# Designing a minibinder against a Nocardioides PLAT domain-containing protein

The site on this PLAT domain-containing protein from Nocardioides poses a problem of mixed chemistry. Its strands and neighboring loops present acidic side chains among threonines, valines and aromatic rings. A binder must cover the nonpolar patches while accommodating polar groups that are costly to remove from water.

Target sequence: MHTITKAIASGATSLTLVALPAGSALAHTDDGGGGTSNGSTIIKIAKHGLLSKSRNIAWIKVKVTCSPDVTDARLEGTLAQVTHGNAQENTGVLAAYNAFECNGNEEWVYLPVRRPTGGFHWVKGAARVFDFVFATEDPANGWTYDHASGRTIYLRR

Starting design, a helical minibinder of 67 residues: NELYKFLNKDEKIKLKRYIRAVEELAEFLKDSGIDKKIIKKTLRKYVKRLAKNEIIKKILYDFVKSQ

Computed backbone of the complex, before any changes:
């Protein structure tokens, strides 16, 4: 209720013609997270995503890295889109577990987001990615979490 | 919320993540001009998808009411 609610409701986001504050600059600068104690990192969420032929799936392209010491790797996130003159919304949730090998390399991966039950088929254009989390487990650190800043992406064929 | 005290450390971290996620979705829908009743319905569906823990889910439903 207190500071968190006020910060979210703040007109600062709706007035973001102003230069980013230093703290907010980290939230906006590179579309990725700050990394974790085991080096697992969301490096970038790509500006463009892809639509499946049926438009039932939107693919988010992300660049990640994780150490060979990681034994379990999970990417989770949310994709939201509005359409029909902003009269309708879709919110889809992704959970991708062990979708690539942790070998210390930076890798691009495509992550599927299925449209919600009863939702419209994903459309070309703007969509918002947020709550994007890279959770990794290794013997030395247990579970650690890297959180990416939210980002607008553009879905295309 | 008094239910918060029943969460362990990891559950409290997960709750904070989900509060932020709900706030981000709410802001996106409000900024897009989506009708207020549709926003509340959407946020409740989102909470159901995000939270499997019943205590976290209840706290989030109460949070959505305050939006």
């Amino acid at each position: 209720m207190h500071t968190i609610t006020k910060a979210i409701a703040s007109g600062a986001t709706s007035l973001t013609l102003v230069a980013l504050p230093a703290g907010s600059a980290l939230a906006h600068t590179d579309d990725g997270g700050g990394g974790t104690s085991n080096g697992s990192t969301i490096i970038k969420i790509a500006k463009h995503g892809l639509l499946s032929k049926s438009r039932n799936i939107a693919w988010i392209k992300v660049k990640v890295t994780c150490s060979p010491d990681v034994t379990d790797a999970r990417l989770e996130g949310t994709l939201a889109q509005v359409t029909h003159g902003n009269a309708q919304e879709n919110t889809g949730v992704l959970a991708a577990y062990n979708a690539f090998e942790c070998n210390g390399n930076e890798e691009w991966v495509y992550l599927p987001v299925r449209r919600p039950t009863g939702g419209f088929h994903w459309v070309k254009g703007a969509a918002r990615v947020f709550d994007f989390v890279f959770a990794t487990e290794d013997p030395a650190n247990g579970w650690t979490y890297d959180h990416a800043s939210g980002r607008t992406i553009y879905l295309r064929r | 919320n008094e239910l918060y005290k029943f969460l362990n450390k990891d559950e409290k971290i997960k709750l904070k993540r989900y509060i932020r996620a709900v706030e981000e979705l709410a802001e996106f829908l409000k900024d897009s001009g989506i009708d207020k009743k549709i926003i509340k319905k959407t946020l409740r569906k989102y909470v159901k998808r995000l939270a499997k823990n019943e205590i976290i889910k209840k706290i989030l439903y109460d949070f959505v009411k305050s939006q």

All structures and binding effects described here come from a prediction model, not from laboratory measurement. Each candidate is made from, and compared with, the best design so far, called the working design. Replacements always refer to the binder.

1. What does S32L do to the starting design? The modelled interface deteriorates. In the binder's second helix, Ser32 rests against target Val82 and makes a backbone hydrogen bond to target Asn86. Leucine keeps only the Val82 contact, and binder Arg17 stops packing against target Asp131. The bulkier side chain may nudge the helix out of position.

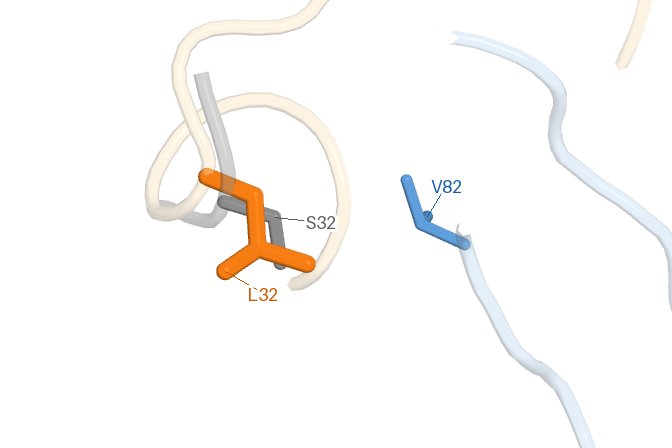
S32L beside target Val82, with the old side chain gray, the new one orange and target residues blue, as in all close-ups. In every panel, a dashed line is a polar contact in that particular model; the discussion ignores those that don't recur across predictions.

2. How does R17F/F28S/I34Q fare? It is far inferior by the score, and the model cannot place it reliably. The binder gives up Arg17's salt bridges to target Glu76 and Asp131, Phe28's packing against target Ala80, Gln81, Val82 and Arg128, and loop residue Ile34's contacts with target Val82 and Asn86. Any of these losses could matter.

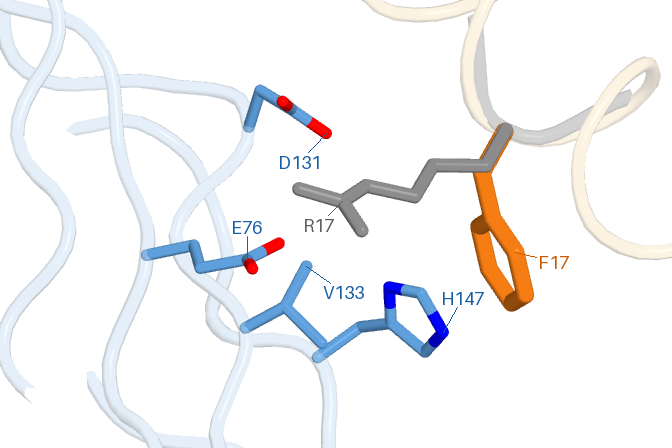
R17F overlaid on the earlier pose, with target Glu76, Asp131, Val133 and His147.

3. What follows from A21K? Predicted affinity decreases sharply. Binder Ala21, in the second helix, sits against target Asp131. Lysine forms a salt bridge there, but binder Arg17 loses its bridges to both Asp131 and Glu76. The new charge appears to displace an existing one that served two partners.

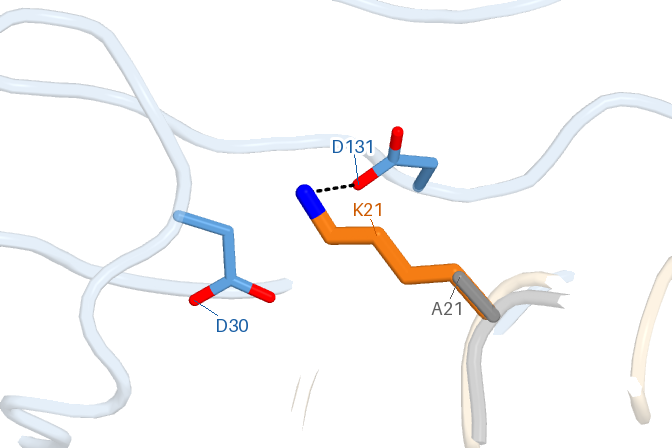
A21K with target Asp30 and Asp131.

4. How does E23Q/E24Q/I34E compare? The modelled interface deteriorates greatly, and the binder adopts a different pose. Its position 24 leaves target Phe130, while Glu34 hydrogen-bonds to target Ser52 and Ser54, away from the original site. Position 23 has no steady contact either way. Putting a charge where isoleucine covered target Val82 is one plausible cause.

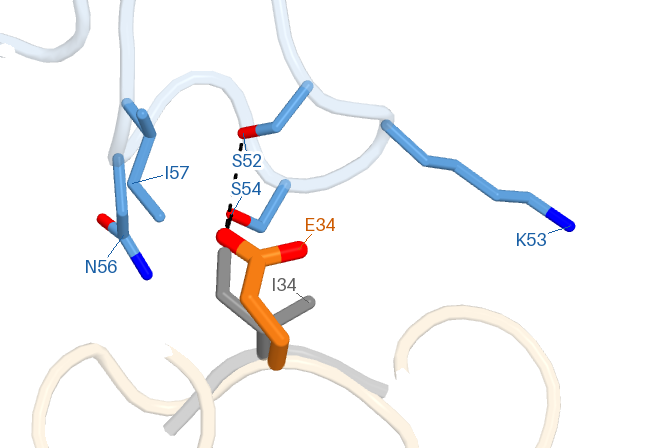
I34E with target Ser52, Lys53, Ser54, Asn56 and Ile57.

5. What is the effect of R17V/E23I/F63I? The combination is predicted to be deleterious. Short, uncharged Val17 cannot reproduce the binder's two arginine salt bridges and only grazes target Asp131. Binder positions 23 and 63 have little or no target contact, so the missing arginine is the likeliest explanation.

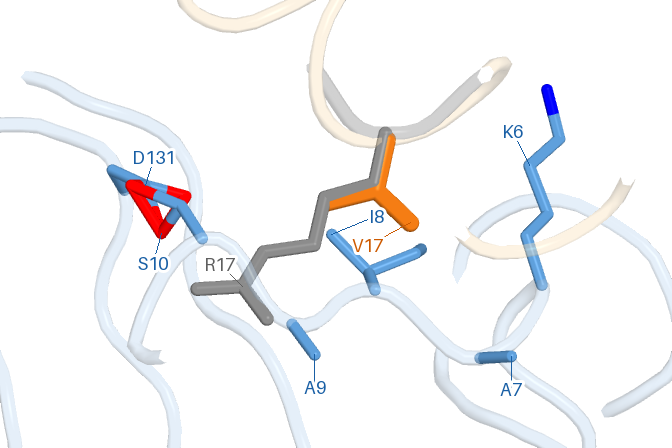
R17V with target Asp131 and the stretch from Lys6 to Ser10.

6. What happens with L50H? The modelled interface improves, and this becomes the working design. In the binder's third helix, Leu50 merely brushes target Asp131, whereas histidine packs against target Thr91 and hydrogen-bonds to it. A polar ring plausibly suits that hydroxyl group. The pose also shifts, pairing binder Glu24 with target Arg128 and binder Tyr46 with Asp131, so the benefit may be distributed.

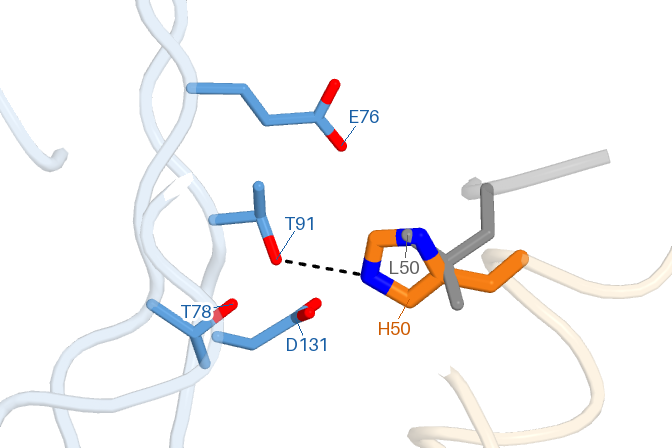
L50H with target Glu76, Thr78, Thr91 and Asp131.

7. Where does R17H/R20L/L29T lead? Predicted affinity falls steeply, and no dependable pose emerges. Binder Arg20 and Leu29 have only marginal contacts to lose, but Arg17 bridges target Glu76 and Asp131. Histidine is shorter and mostly neutral, so it is probably a poor substitute between these acids.

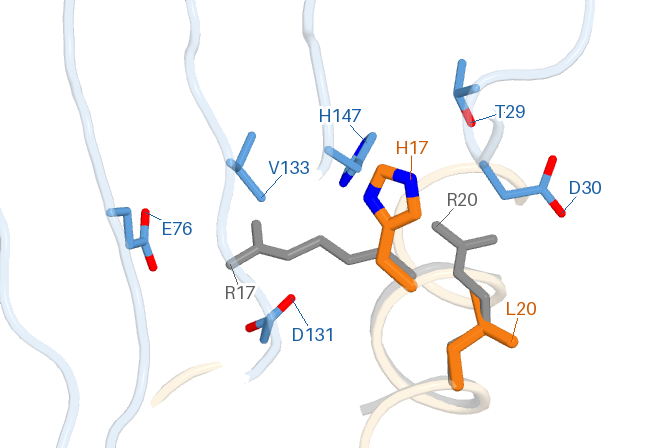
R17H/R20L overlaid on the earlier pose, near target Glu76, Asp131, Val133 and His147.

8. What does D10E/I13Y/T42I bring? It is superior by the score, and all three replacements are carried forward. In the binder's second helix, position 13 trades target Thr29 for packing against target Tyr145 and His147, with a hydrogen bond to the latter. Tyrosine's ring and hydroxyl suit such polar aromatic neighbors. Binder Ile42, in the third helix, settles against target Ala87, and binder Glu10 grazes Tyr145. Their separate contributions are unresolved.

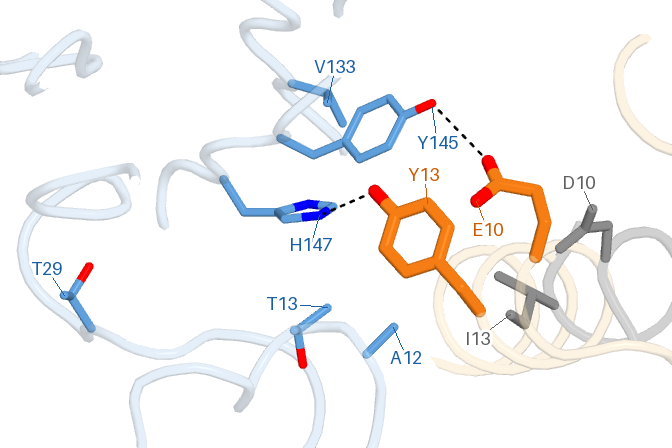
I13Y/D10E with target Thr29, Val133, Tyr145 and His147 among the neighbors.

9. How does the design respond to Y4F/E24Y/F28L? The modelled interface deteriorates severely, leaving the pose uncertain. Binder Tyr4 had touched target Ile4, and binder Glu24 had lain against target Phe130. Leucine at 28 stays hydrophobic but may lack the breadth to span target Ala80 to Arg128 as phenylalanine does, although the other replacements could also be responsible.

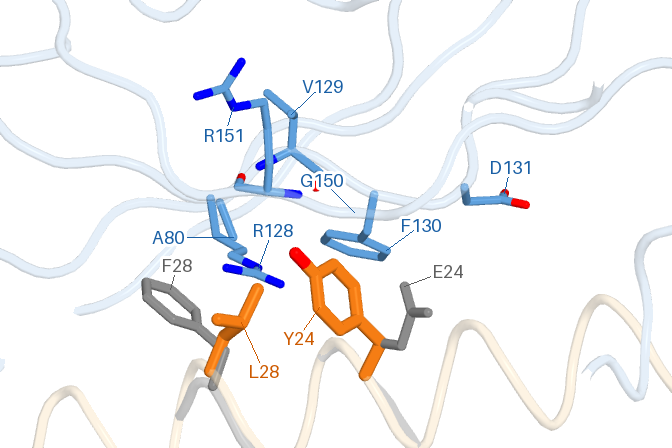
E24Y/F28L overlaid on the earlier pose, near target Ala80, Arg128, Phe130 and Asp131.

10. What comes of K9Y/L15F/L25F? Predicted affinity decreases. Binder position 9 moves from target Ile8 to target Leu26, Ala27 and His28, position 15 loses target Ile4, and Phe25 adds a contact with target Ala80. Meanwhile, binder Ile34 and Ile42 both leave target Ala87, and Ile34 also leaves target Val82. The larger rings may gain local contacts at the expense of overall fit.

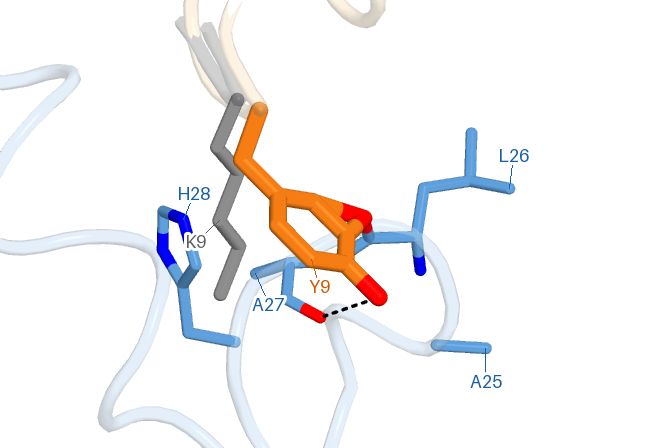
K9Y with target Ala25, Leu26, Ala27 and His28.

11. How does K45E/R49W/H50N perform? It is predicted to be strongly deleterious. In the binder's third helix, Arg49 had formed a salt bridge with target Glu89 and a hydrogen bond with target Thr91. Neither Trp49 nor Glu45 finds a steady partner, and Asn50 keeps its hydrogen bond to Thr91 but not the packing. Contacts vanish without compensation, and the added negative charge may be unwelcome near Glu89.

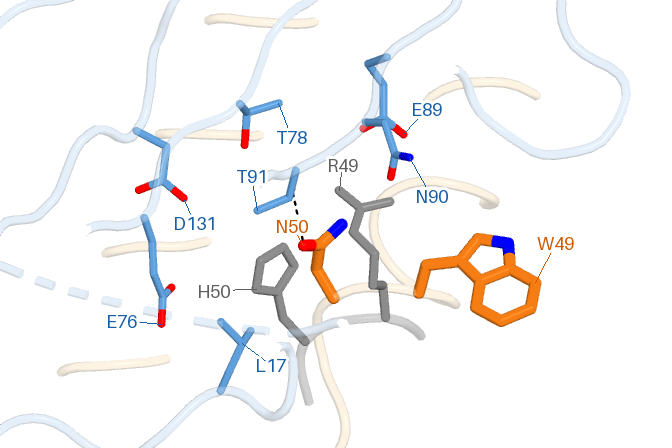
H50N/R49W with target Glu89, Asn90 and Thr91 among the neighbors.

12. What does I38R change? The candidate is inferior by the score. Binder Ile38, in the third helix, has no steady target contact, while arginine reaches the backbone of target Gly85. As the pose shifts, however, binder Leu25 leaves target Glu89 and binder Ile42 leaves target Ala87. In this setting, the hydrogen bond apparently does not repay the lost packing.

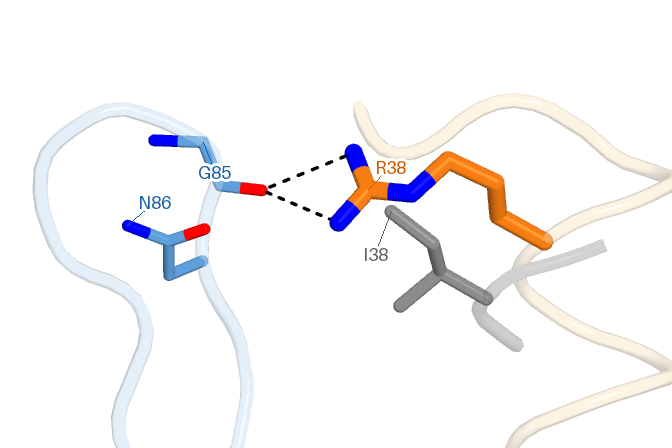
I38R with target Gly85 and Asn86.

13. What results from R17H/L25F/Y46R? Predicted affinity decreases substantially, and the binder docks differently. Its Arg46 forms salt bridges with target Glu89 and Asp131, and its Phe25 reaches target Ala80, but His17 retains only the contact with target His147. New salt bridges from the third helix do not seem to make up for those lost from the second.

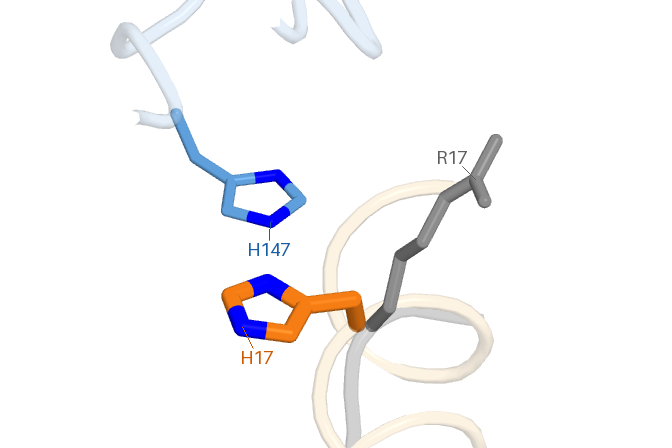
R17H with target His147.

14. Does S32N make a difference? It is predicted to be neutral, so serine stays. Both side chains rest against target Val82, despite a shift in pose. Binder position 32 may tolerate a compact polar residue more easily than leucine, though leucine was tried on an earlier design.

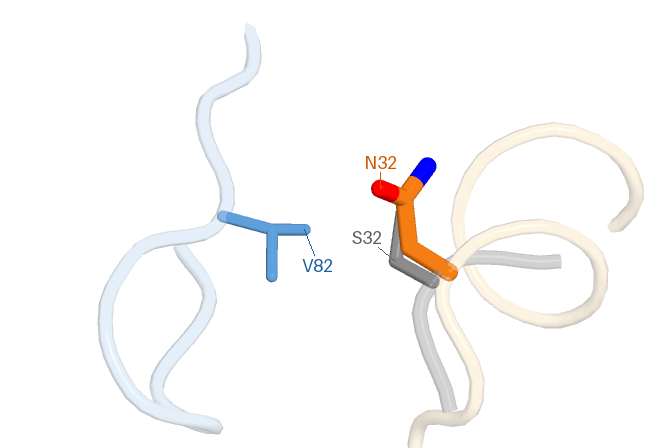
S32N with target Val82.

15. What is the outcome of K9R/Y13E/R20F? The modelled interface deteriorates markedly. Binder Glu13 keeps none of tyrosine's contacts with target Tyr145 and His147, Arg9 loses the contact with target Ile8, and position 20 remains peripheral. This is consistent with an aromatic residue being valuable at 13, without isolating its effect.

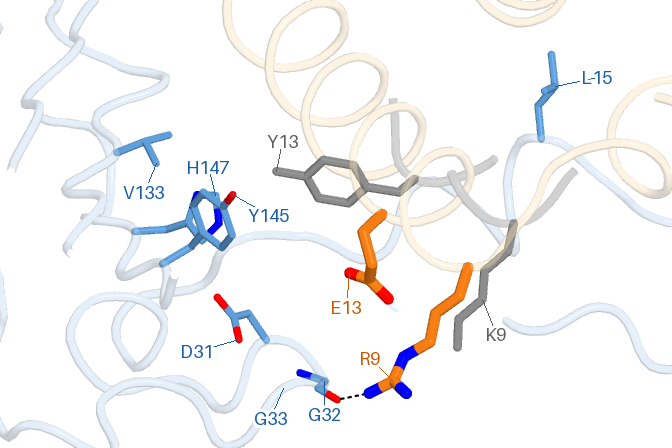
Y13E/K9R with target Val133, Tyr145 and His147 among the neighbors.

16. How does I38R/R49M/H50I turn out? Predicted affinity increases, and the candidate becomes the working design. Binder Met49 exchanges arginine's polar contacts for packing on target Gly92 and Val93, a surface suited to a flexible nonpolar chain. Binder Ile50 gives up the hydrogen bond to target Thr91 and just brushes Val93. Binder Arg38 now hydrogen-bonds to the backbone of target Asn86 and Ala87, and binder Gly33 bonds to Asn86 through its own backbone. Since I38R alone was deleterious, its value may depend on how the other replacements seat the third helix.

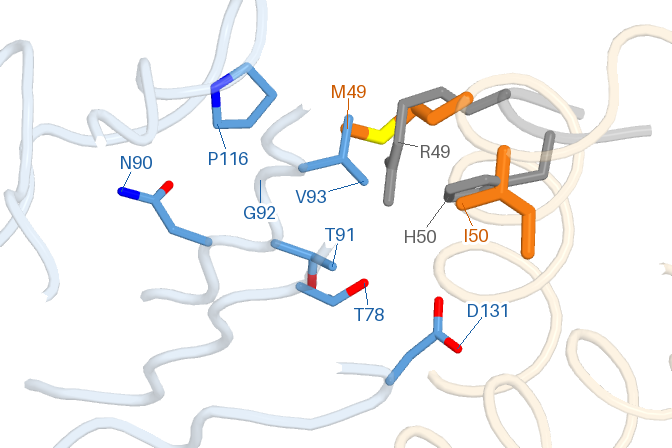
R49M/H50I with target Asn90, Thr91, Gly92 and Val93 among the neighbors.

17. What does K14F/F28R/L29M do? It is much inferior by the score, with no trustworthy pose. Binder Lys14 and Leu29 contribute little direct contact, which directs suspicion to position 28. Arginine there would replace the ring covering target Ala80 and Val82 and bring a positive charge toward target Arg128.

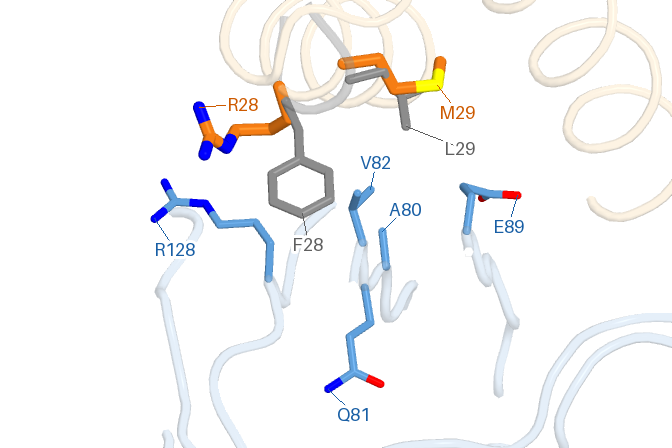
F28R/L29M overlaid on the earlier pose, with target Ala80, Gln81, Val82, Glu89 and Arg128.

18. What happens under K45T/Y46V/M49T? Predicted affinity drops greatly, and the model cannot settle on a placement. Binder Tyr46 had hydrogen-bonded to target Thr78 while packing against it and target Thr91, Val93 and Phe130. Valine lacks both the reach and the hydroxyl, and threonine at 49 probably covers less than methionine. Binder Lys45 had no steady contact to lose.

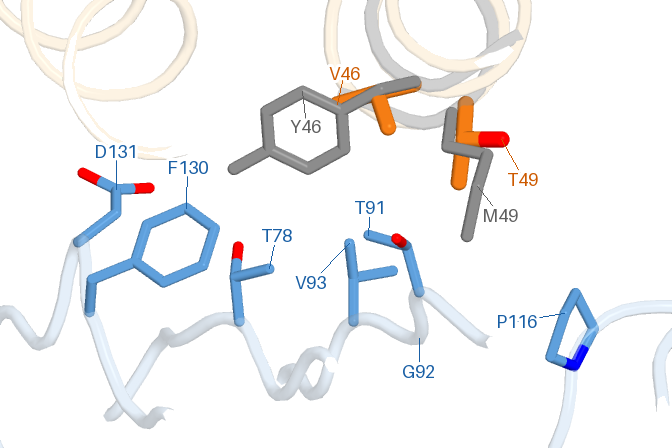
Y46V/M49T overlaid on the earlier pose, near target Thr78, Thr91, Gly92, Val93 and Phe130.

19. What effect does E10R have? The modelled interface is essentially unchanged in quality, and glutamate stays. Binder Glu10 has no steady partner, whereas arginine packs against target Trp143 and hydrogen-bonds to target Tyr145. It also approaches target Arg74, and repulsion between these like charges may cancel the gains.

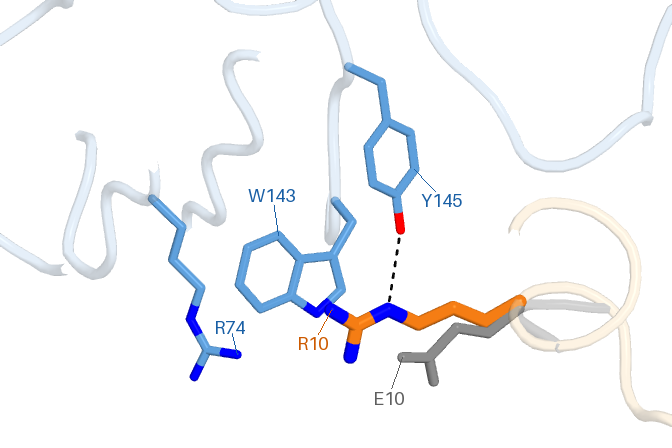
E10R with target Arg74, Trp143 and Tyr145.

Candidate 16 is the best design overall. It differs from the start by D10E/I13Y/I38R/T42I/R49M/L50I, is far superior by the score, and has a confidently predicted interface.

Final design: NELYKFLNKEEKYKLKRYIRAVEELAEFLKDSGIDKKRIKKILRKYVKMIAKNEIIKKILYDFVKSQ

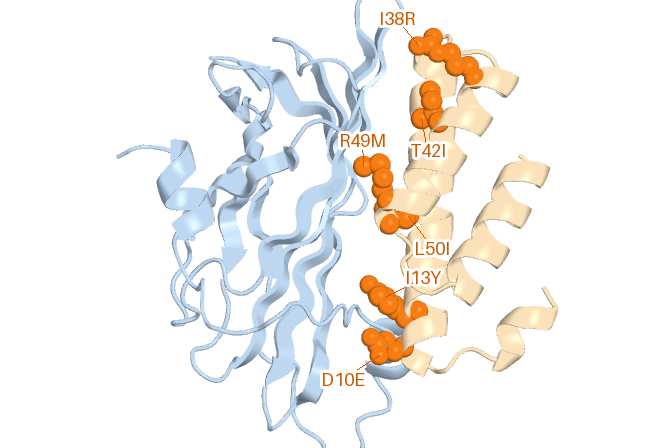
The final complex, with the target pale blue, the binder pale orange and side chains that differ from the start as orange spheres.

What does this target want from a binder? Along the binder's second helix, the predictions favor a long positive side chain at 17, where arginine bridges target Glu76 and Asp131, and a small neighbor at 21. They favor phenylalanine at 28 over target Ala80 and Val82, and tyrosine at 13 against target His147. Binder Glu24 and Leu25 cover target Phe130, while a compact polar residue at 32 and isoleucine at 34 meet target Val82.

Along the binder's third helix, the predictions favor tyrosine at 46, which combines broad packing with a hydrogen bond to target Thr78. Isoleucine at 42 lies against target Glu89. Methionine at 49 over target Gly92 and Val93 is favored as a set with isoleucine at 50 and arginine at 38, which reaches the target's backbone at Asn86 and Ala87.

The predictions argue against replacing binder Arg17, crowding it with lysine at 21, removing the rings at 13, 28 or 46, or making position 34 polar. Much of this evidence comes from grouped replacements, so individual assignments remain inferences. A new hydrogen bond or salt bridge is best judged together with whatever contacts it displaces.